Editing a nanobody against an AhpD family alkylhydroperoxidase

The target is an AhpD family alkylhydroperoxidase from Actinomycetospora, possibly just one domain of it.

Target sequence: MTTSIALEPRMPNPAAILPGVGEAIGGLIAATRAGGLPEPLLALVHLRVSLINGCASCVHGGTVEARAQGETDDRLATVGVWREAPWFTDEERVALELAEHVTRLADAGDAVPDALWSEVVRVFDEPARAALLLWIAVVNLFNRCNAPIRHVAGSGW

Starting nanobody, numbered sequentially along the chain: EVQLVESGGGLVQAGGSLRLSCAASGSISGSIEMRWYRQAPGKQRELVASIGMFGGINYVDSVKGRFTISRDNAENTLYLQMNSLKPEDTAVYYCWDKRFGKDGTEYWGQGTQVTVSS

Modelled complex:
Amino acid sequence: MTTSIALEPRMPNPAAILPGVGEAIGGLIAATRAGGLPEPLLALVHLRVSLINGCASCVHGGTVEARAQGETDDRLATVGVWREAPWFTDEERVALELAEHVTRLADAGDAVPDALWSEVVRVFDEPARAALLLWIAVVNLFNRCNAPIRHVAGSGW
Amino acid sequence: EVQLVESGGGLVQAGGSLRLSCAASGSISGSIEMRWYRQAPGKQRELVASIGMFGGINYVDSVKGRFTISRDNAENTLYLQMNSLKPEDTAVYYCWDKRFGKDGTEYWGQGTQVTVSS
């Protein structure tokens, strides 16, 4: 077996340093779960956002979790390019599209166009929409805590 | 800080069933992973079952098809349904919970004894 390169994070995750961060994150996860979204959907959204933001530890951890949940290699390999992958449901495709737009808010003046929002309303009821928006935000929080400090994939959450 | 208390252990004949509960002193909705471990006398503690942040479930091979892990966030309780029990399932069963946070974010219960007689 070839030894991989040695990688070190710049510092521990802010949640490991600042008191109260872990409890706050736990509360946000709990609030997300209250919206009734299927856990496989939350896992796909987590992966899509983490790929956009380039968070290696998030992508690896999310992939391990999704596989344990029963996700297939084809779905995992193509979640970043879901538009031309025929094995995502209508609900999953709408959630993945919303996740891209909400993650890239600063990149467009009308980041979530009315046509996309109409699809979100068609597919998800109000508690589910709230949970989906919150989850996208929470995953962006994870990415912004992990990626800048170079948290290493495979180190755990 | 979360405290975990297991219950539901006891003496049961081979082929029988038990349901273990792990009651948490606080919300389990924010947990990133929960597990059941077991330790037989003179043996190392071993993973039995786990449920992850997105509900991904794993079992050790020796219990697949017989045991079911589940969690009830409203009740703040983790469960282990154990069916078709065998004498080799005899052990102290421990609940384990992992959270985001500072050092010491892994929490263990005190354990509950399961004894399976032939």

All structures and binding effects here are computational predictions, with no experimental measurements behind them.

1. Problem. The starting design is the running best. Its CDR2 residue Phe54 lies against the target's Leu42, Ala43, His46, Glu65 and Trp135, with backbone hydrogen bonds to Glu65 and Gln69. In your view, does p.Phe54Leu make the binder stick better in the model? Solution. No, predicted binding stays roughly where it was, and the edit is dropped. Leucine keeps these contacts except His46, while the binder's Ser29 loses a backbone hydrogen bond to the target's Arg33. A smaller hydrophobic side chain apparently suffices in this setting.

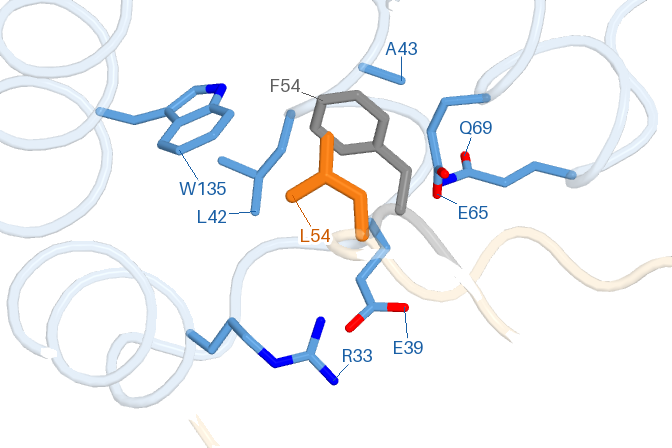
Binder edit p.Phe54Leu near the target's Leu42, Ala43, Glu65 and Trp135, with the old side chain gray, the new one orange and target residues blue. Only one of the repeated predictions is pictured each time, with dashes for its possible hydrogen bonds; the discussion ignores those that don't recur across predictions.

2. Problem. Lys102 in CDR3 only grazes the target's Ala15, Ala16, Ile17 and Pro19. With p.Lys102Ile, would the modelled complex be more or less stable? Solution. It is predicted to be about equally stable, so lysine stays. Isoleucine rests against the target's Ala16, Leu18 and Pro19 and forms a backbone-to-backbone hydrogen bond with Ala15. It suits this nonpolar stretch chemically, yet the added contacts bring no clear gain.

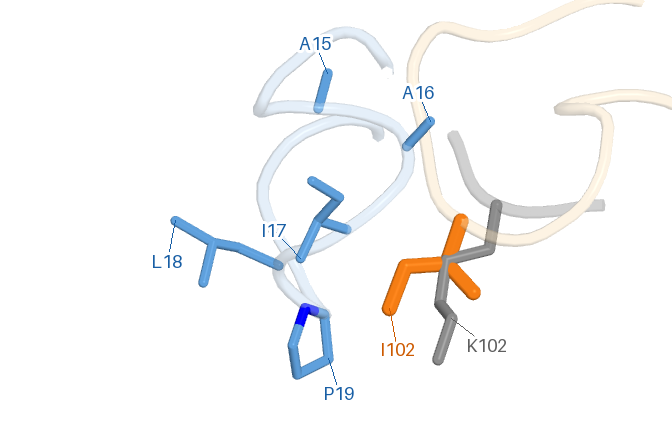
Binder edit p.Lys102Ile beside target residues Ala15 to Pro19.

3. Problem. Gly55 in CDR2 hydrogen-bonds through its backbone to the target's Glu39. Characterise the predicted binding outcome of p.Gly55Arg. Solution. Predicted binding is severely impaired, and glycine stays. The mutant cannot be placed reliably on the target. Although arginine could in principle pair with a glutamate, the loop may lack room for it or need a backbone shape that glycine adopts most easily.

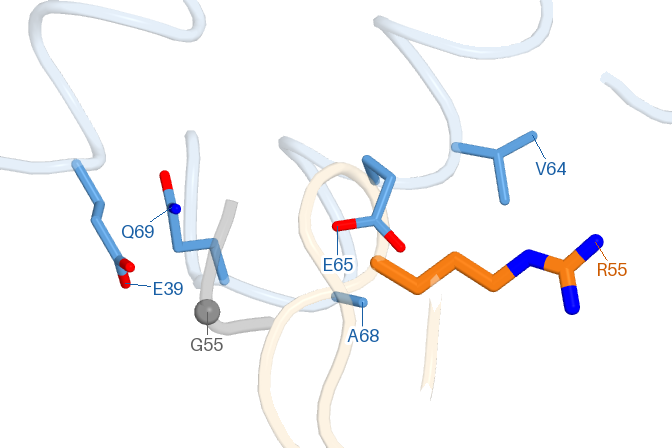
Binder edit p.Gly55Arg laid onto the earlier design's pose, near the target's Glu39, Glu65 and Gln69.

4. Problem. Gly101 in CDR3 lightly brushes the target's Ala15, Ala16 and Gly22. Claim: the p.Gly101Asp mutant is predicted to bind better than the running best. Agree or disagree? Solution. Disagree; it is predicted to bind worse and is set aside. Its position on the target is uncertain. Plausibly, aspartate brings a charge to a nonpolar patch that offers it no partner, or restricts the loop.

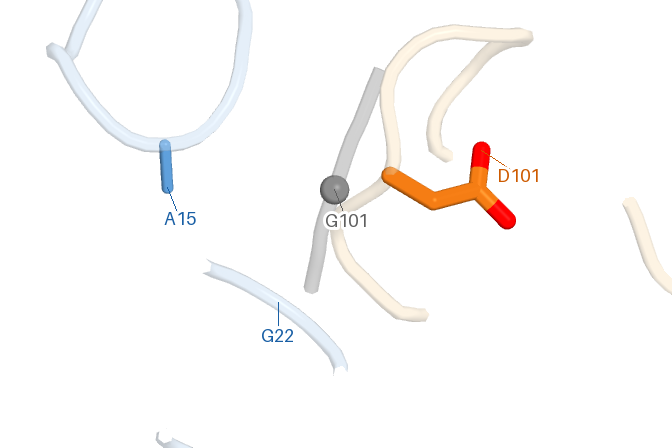
Binder edit p.Gly101Asp with the target's Ala15 and Gly22.

5. Problem. The binder's Gly55 still has its backbone hydrogen bond to the target's Glu39. True or false: with p.Gly55Val, the binder is predicted to bind less well than the running best. Solution. True, predicted binding is far weaker, and the edit is dropped. Again no dependable binding arrangement emerges. Since both a long, charged residue and a compact, nonpolar one fare badly, the likely requirement is glycine's small size or backbone freedom.

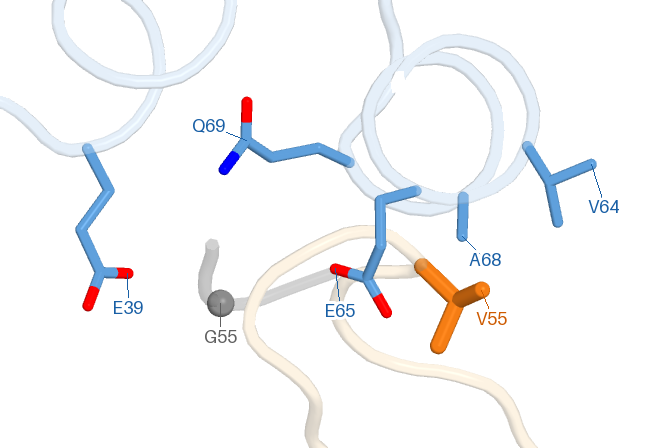
Binder edit p.Gly55Val laid onto the earlier design's pose, near the target's Glu39, Val64 and Ala68.

6. Problem. Asn58 in CDR2 makes only glancing contact with the target's Ala68. What does p.Asn58Val do to predicted affinity? Solution. It leaves predicted affinity about the same, so asparagine stays. Valine also just skims Ala68, while the binder's Lys102 settles against the target's Ala16. Position 58 seems too peripheral for this change in polarity to matter.

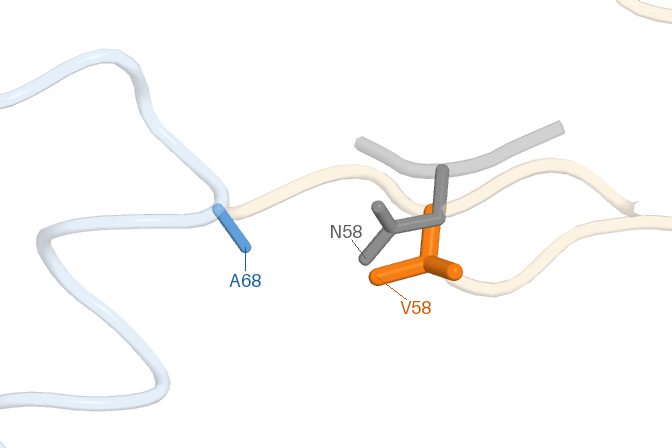
Binder edit p.Asn58Val beside the target's Ala68.

7. Problem. Ile28 in CDR1 is in marginal contact with the target's Arg33. Would you expect p.Ile28Met to make the binder stick better? Solution. No, predicted binding hardly moves, and the edit is not kept. Methionine finds no consistent partner on the target, which suggests that this side chain contributes little to the interface.

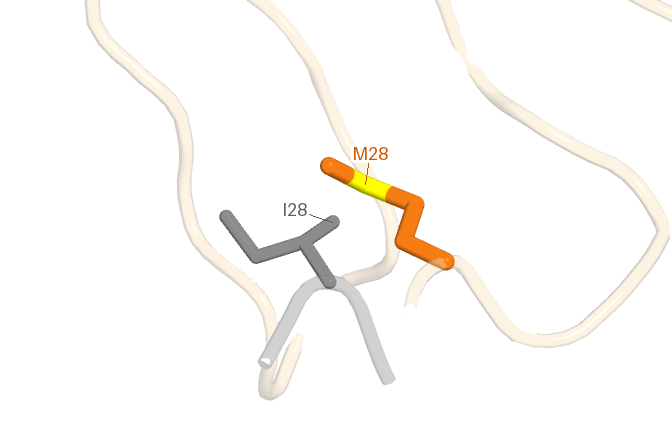
Binder edit p.Ile28Met, with no target residue close enough to be drawn.

8. Problem. Gly30 in CDR1 grazes the target's Gly26, Ile29, Ala30 and Arg33. If p.Gly30Thr went into the binder, would the modelled complex be more or less stable? Solution. It is predicted to be less stable, and glycine is retained. The model cannot settle on a placement for this mutant. Glycine probably lets the loop approach the target helix closely, where a branched threonine would crowd it.

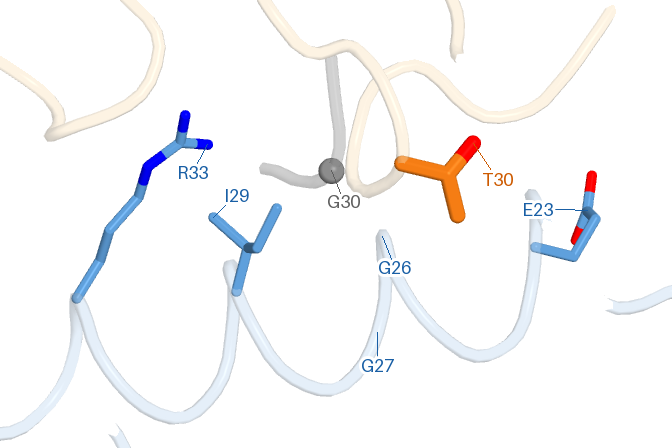
Binder edit p.Gly30Thr near the target's Gly26, Ile29 and Arg33.

9. Problem. Ser29 in CDR1 rests on the target's Ala30, and its backbone hydrogen-bonds to the target's Arg33. Characterise the predicted binding outcome of p.Ser29Ala. Solution. Predicted binding improves, and this mutant becomes the running best. Alanine preserves both contacts. The binder's Met53 gains packing against the target's Glu65, and Lys102 against the target's Ala16, while Phe54 loses its backbone hydrogen bond to Glu65. The contacts offer no clear explanation, though a methyl group may suit the target's nonpolar Ala30 better than a hydroxyl does.

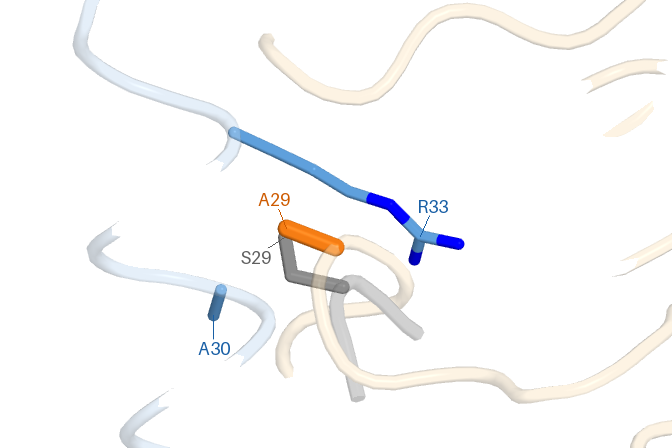
Binder edit p.Ser29Ala with the target's Ala30 and Arg33.

10. Problem. With Ala29 in the binder, Phe54 lies against the target's Leu42, Ala43, His46, Glu65 and Trp135. Claim: p.Phe54Leu now gives a better predicted binder than the running best. Agree or disagree? Solution. Disagree; it is predicted to bind worse, so phenylalanine stays. Leucine forms backbone hydrogen bonds to the target's Glu65 and Gln69 but again misses His46. The binder's Ser31 loses its backbone hydrogen bond to the target's Arg33, and Met53 loses both hydrogen bonding and packing with Glu65. These neighbouring losses may be why a previously neutral edit now has a cost.

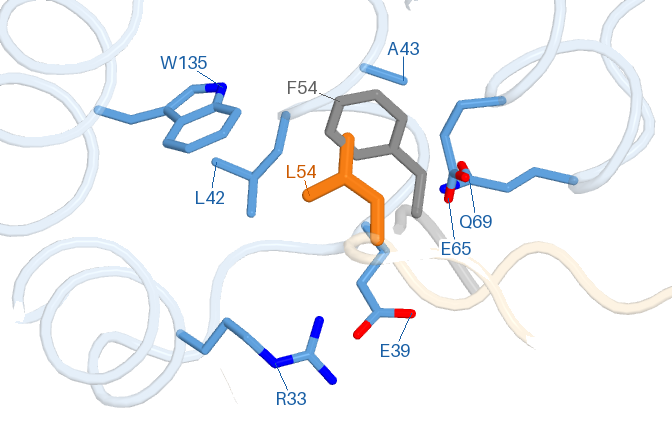
Binder edit p.Phe54Leu in the Ala29 design, near the target's Leu42, Ala43, Glu65 and Trp135.

11. Problem. Gly52 in CDR2 has only faint contact with the target's Glu65. True or false: with p.Gly52Ser, predicted binding falls below that of the running best. Solution. True, it is predicted to bind less well, and the edit is dropped. Serine does hydrogen-bond to Glu65, but the binder shifts. Its Phe100 gains contact with the target's Ala15, while Ala29 and Ser31 lose backbone hydrogen bonds to the target's Arg33, and Met53 loses one to Glu65. Accommodating even a small side chain seems to cost more than the new bond repays.

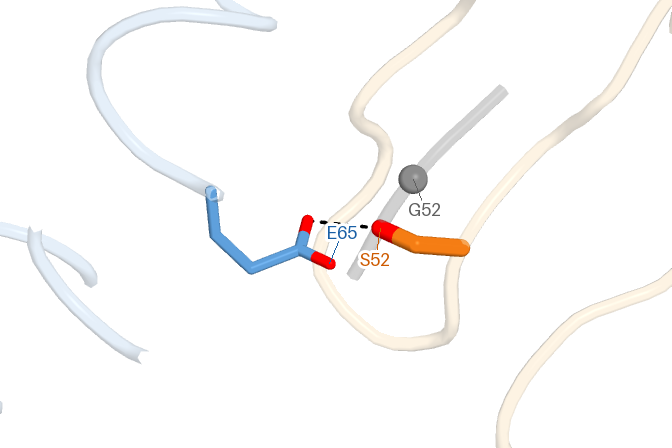
Binder edit p.Gly52Ser beside the target's Glu65.

12. Problem. The binder's Gly52 remains at the fringe of the target's Glu65. What does p.Gly52Lys do to predicted affinity? Solution. It sharply reduces predicted affinity, and glycine stays. No trustworthy placement is found, despite the opposite charges of lysine and glutamate. Together with the serine result, this suggests a tight spot where greater bulk does greater harm.

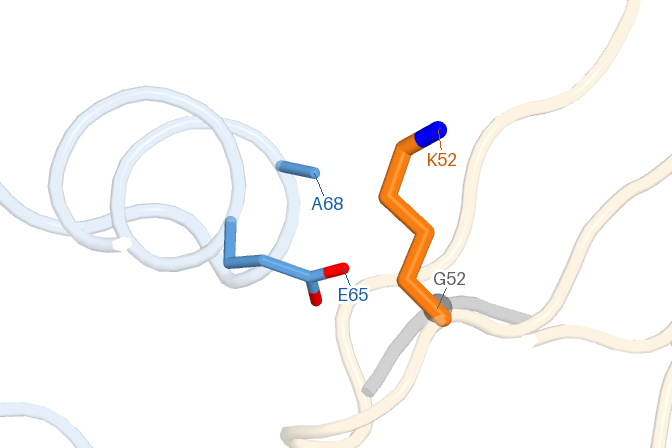
Binder edit p.Gly52Lys with the target's Glu65 and Ala68.

13. Problem. Phe100 in CDR3 sits against the target's Gly22, Ile25, Ile29 and Phe142. In your view, does p.Phe100Trp make the binder stick better in the model? Solution. Yes, it improves predicted binding and joins Ala29 in the running best. Tryptophan keeps the target's Ile25 and Phe142, leaves Gly22 and Ile29, and reaches Asn13, Ala15, Val21 and Cys145. The larger ring probably fills this mostly hydrophobic site more completely. The binder's Ile32 gains contact with the target's Trp157, and Met53 trades the target's Phe142 for Ile29. The gain comes despite the binder's Lys102 leaving the target's Ala16 and the binder's Glu33 approaching the like-charged target Glu65.

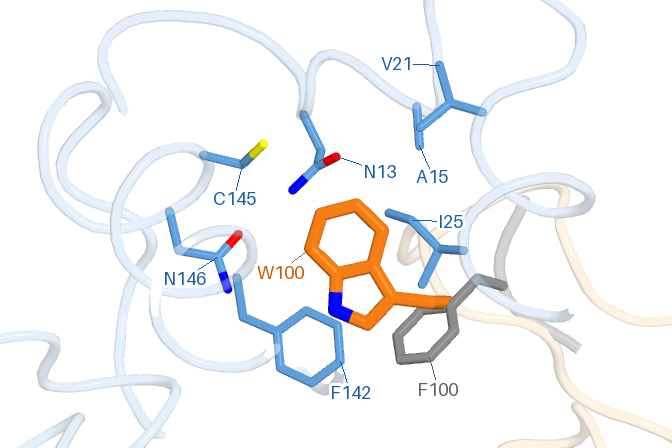
Binder edit p.Phe100Trp among the target's Asn13, Ala15, Val21, Ile25, Phe142 and Cys145.

14. Problem. Met53 in CDR2 contacts the target's Ile29, Glu65, Trp135 and Trp157, with backbone hydrogen bonds to Arg33 and Glu65. With p.Met53Ile, would the modelled complex be more or less stable? Solution. It is predicted to be more stable, and the edit joins the running best. Isoleucine keeps only the bond to Arg33 and the packing with Glu65 and Trp157, and the binder's Ser31 loses its backbone bond to Arg33. However, the binder's Phe54 now touches the target's Trp157, Gly101 forms a backbone-to-backbone hydrogen bond with that residue, and Lys102 meets the target's Asn13. The shorter, stiffer side chain may let CDR2 and CDR3 close around Trp157.

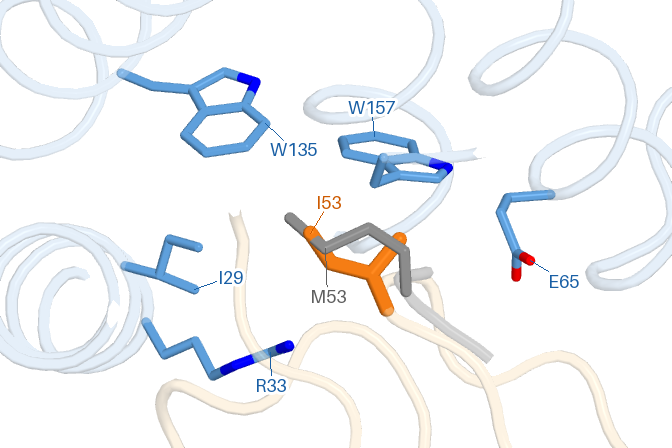
Binder edit p.Met53Ile near the target's Ile29, Arg33, Glu65, Trp135 and Trp157.

15. Problem. The binder's Phe54 now contacts the target's Leu42, Ala43, His46, Glu65, Gln69, Trp135 and Trp157. Characterise the predicted binding outcome of p.Phe54Leu in this setting. Solution. Predicted binding is greatly impaired, so phenylalanine stays. Leucine loses packing with His46, Gln69 and Trp157, and the binder's Trp100 and Gly101 also lose their hold on Trp157. The compensations are evidently insufficient: binder residues 54 to 56 form backbone hydrogen bonds to the target's Glu65, Leu54 adds one to Gln69, Ile53 meets the target's Ile29, and the binder's Glu33 moves away from Glu65. The ring seems to matter more as the surrounding interface develops, so an edit tolerated early can be costly later.

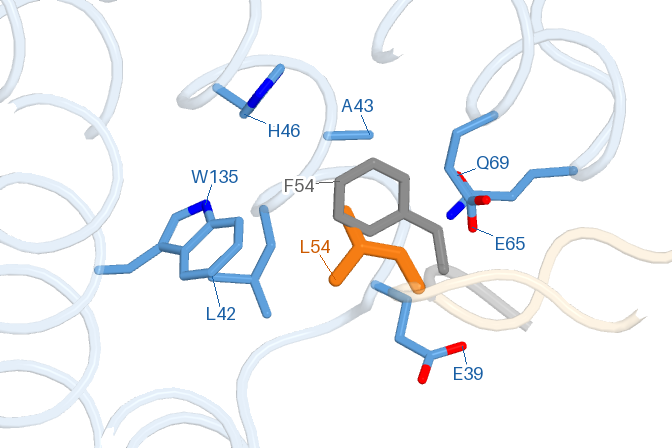
Binder edit p.Phe54Leu in the Ile53 design, near the target's Leu42, Ala43, His46, Glu65 and Trp135.

The overall best design is p.Ser29Ala/p.Met53Ile/p.Phe100Trp. It is predicted to bind far better than the starting nanobody, and its interface is modelled with confidence.

Final sequence: EVQLVESGGGLVQAGGSLRLSCAASGSIAGSIEMRWYRQAPGKQRELVASIGIFGGINYVDSVKGRFTISRDNAENTLYLQMNSLKPEDTAVYYCWDKRWGKDGTEYWGQGTQVTVSS

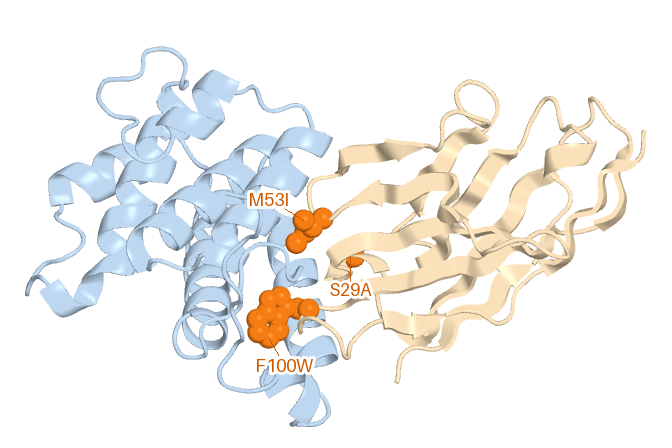
The whole final complex, with the target pale blue, the binder pale orange and side chains that differ from the start as orange spheres.

For this target, the predictions favor two aromatic anchors on the binder: Phe54 against the target's Leu42, Ala43, His46 and Trp135, and Trp100 against its Val21, Ile25, Phe142 and Cys145. They also favor a compact hydrophobic isoleucine at binder position 53 and a small alanine at 29, both with backbone hydrogen bonds to the target's Arg33. The target's Trp157 is a shared contact for the binder's Ile32, Ile53, Phe54, Trp100, Gly101 and Lys102. In the final model, Lys102 also hydrogen-bonds to the target's Ser57 and the backbone of Gly156, so its early tolerance of isoleucine may no longer hold.

The predictions favor keeping glycine at binder positions 30, 52, 55 and 101, and the ring at 54. Positions 28 and 58 appear indifferent to the edits tried. Like charges remain close in two places, binder Glu33 with target Glu65 and binder Arg71 with target Arg33, but neither binder residue has been edited. Above all, the models argue against putting a side chain on a closely fitted glycine merely to gain a hydrogen bond or charge pair.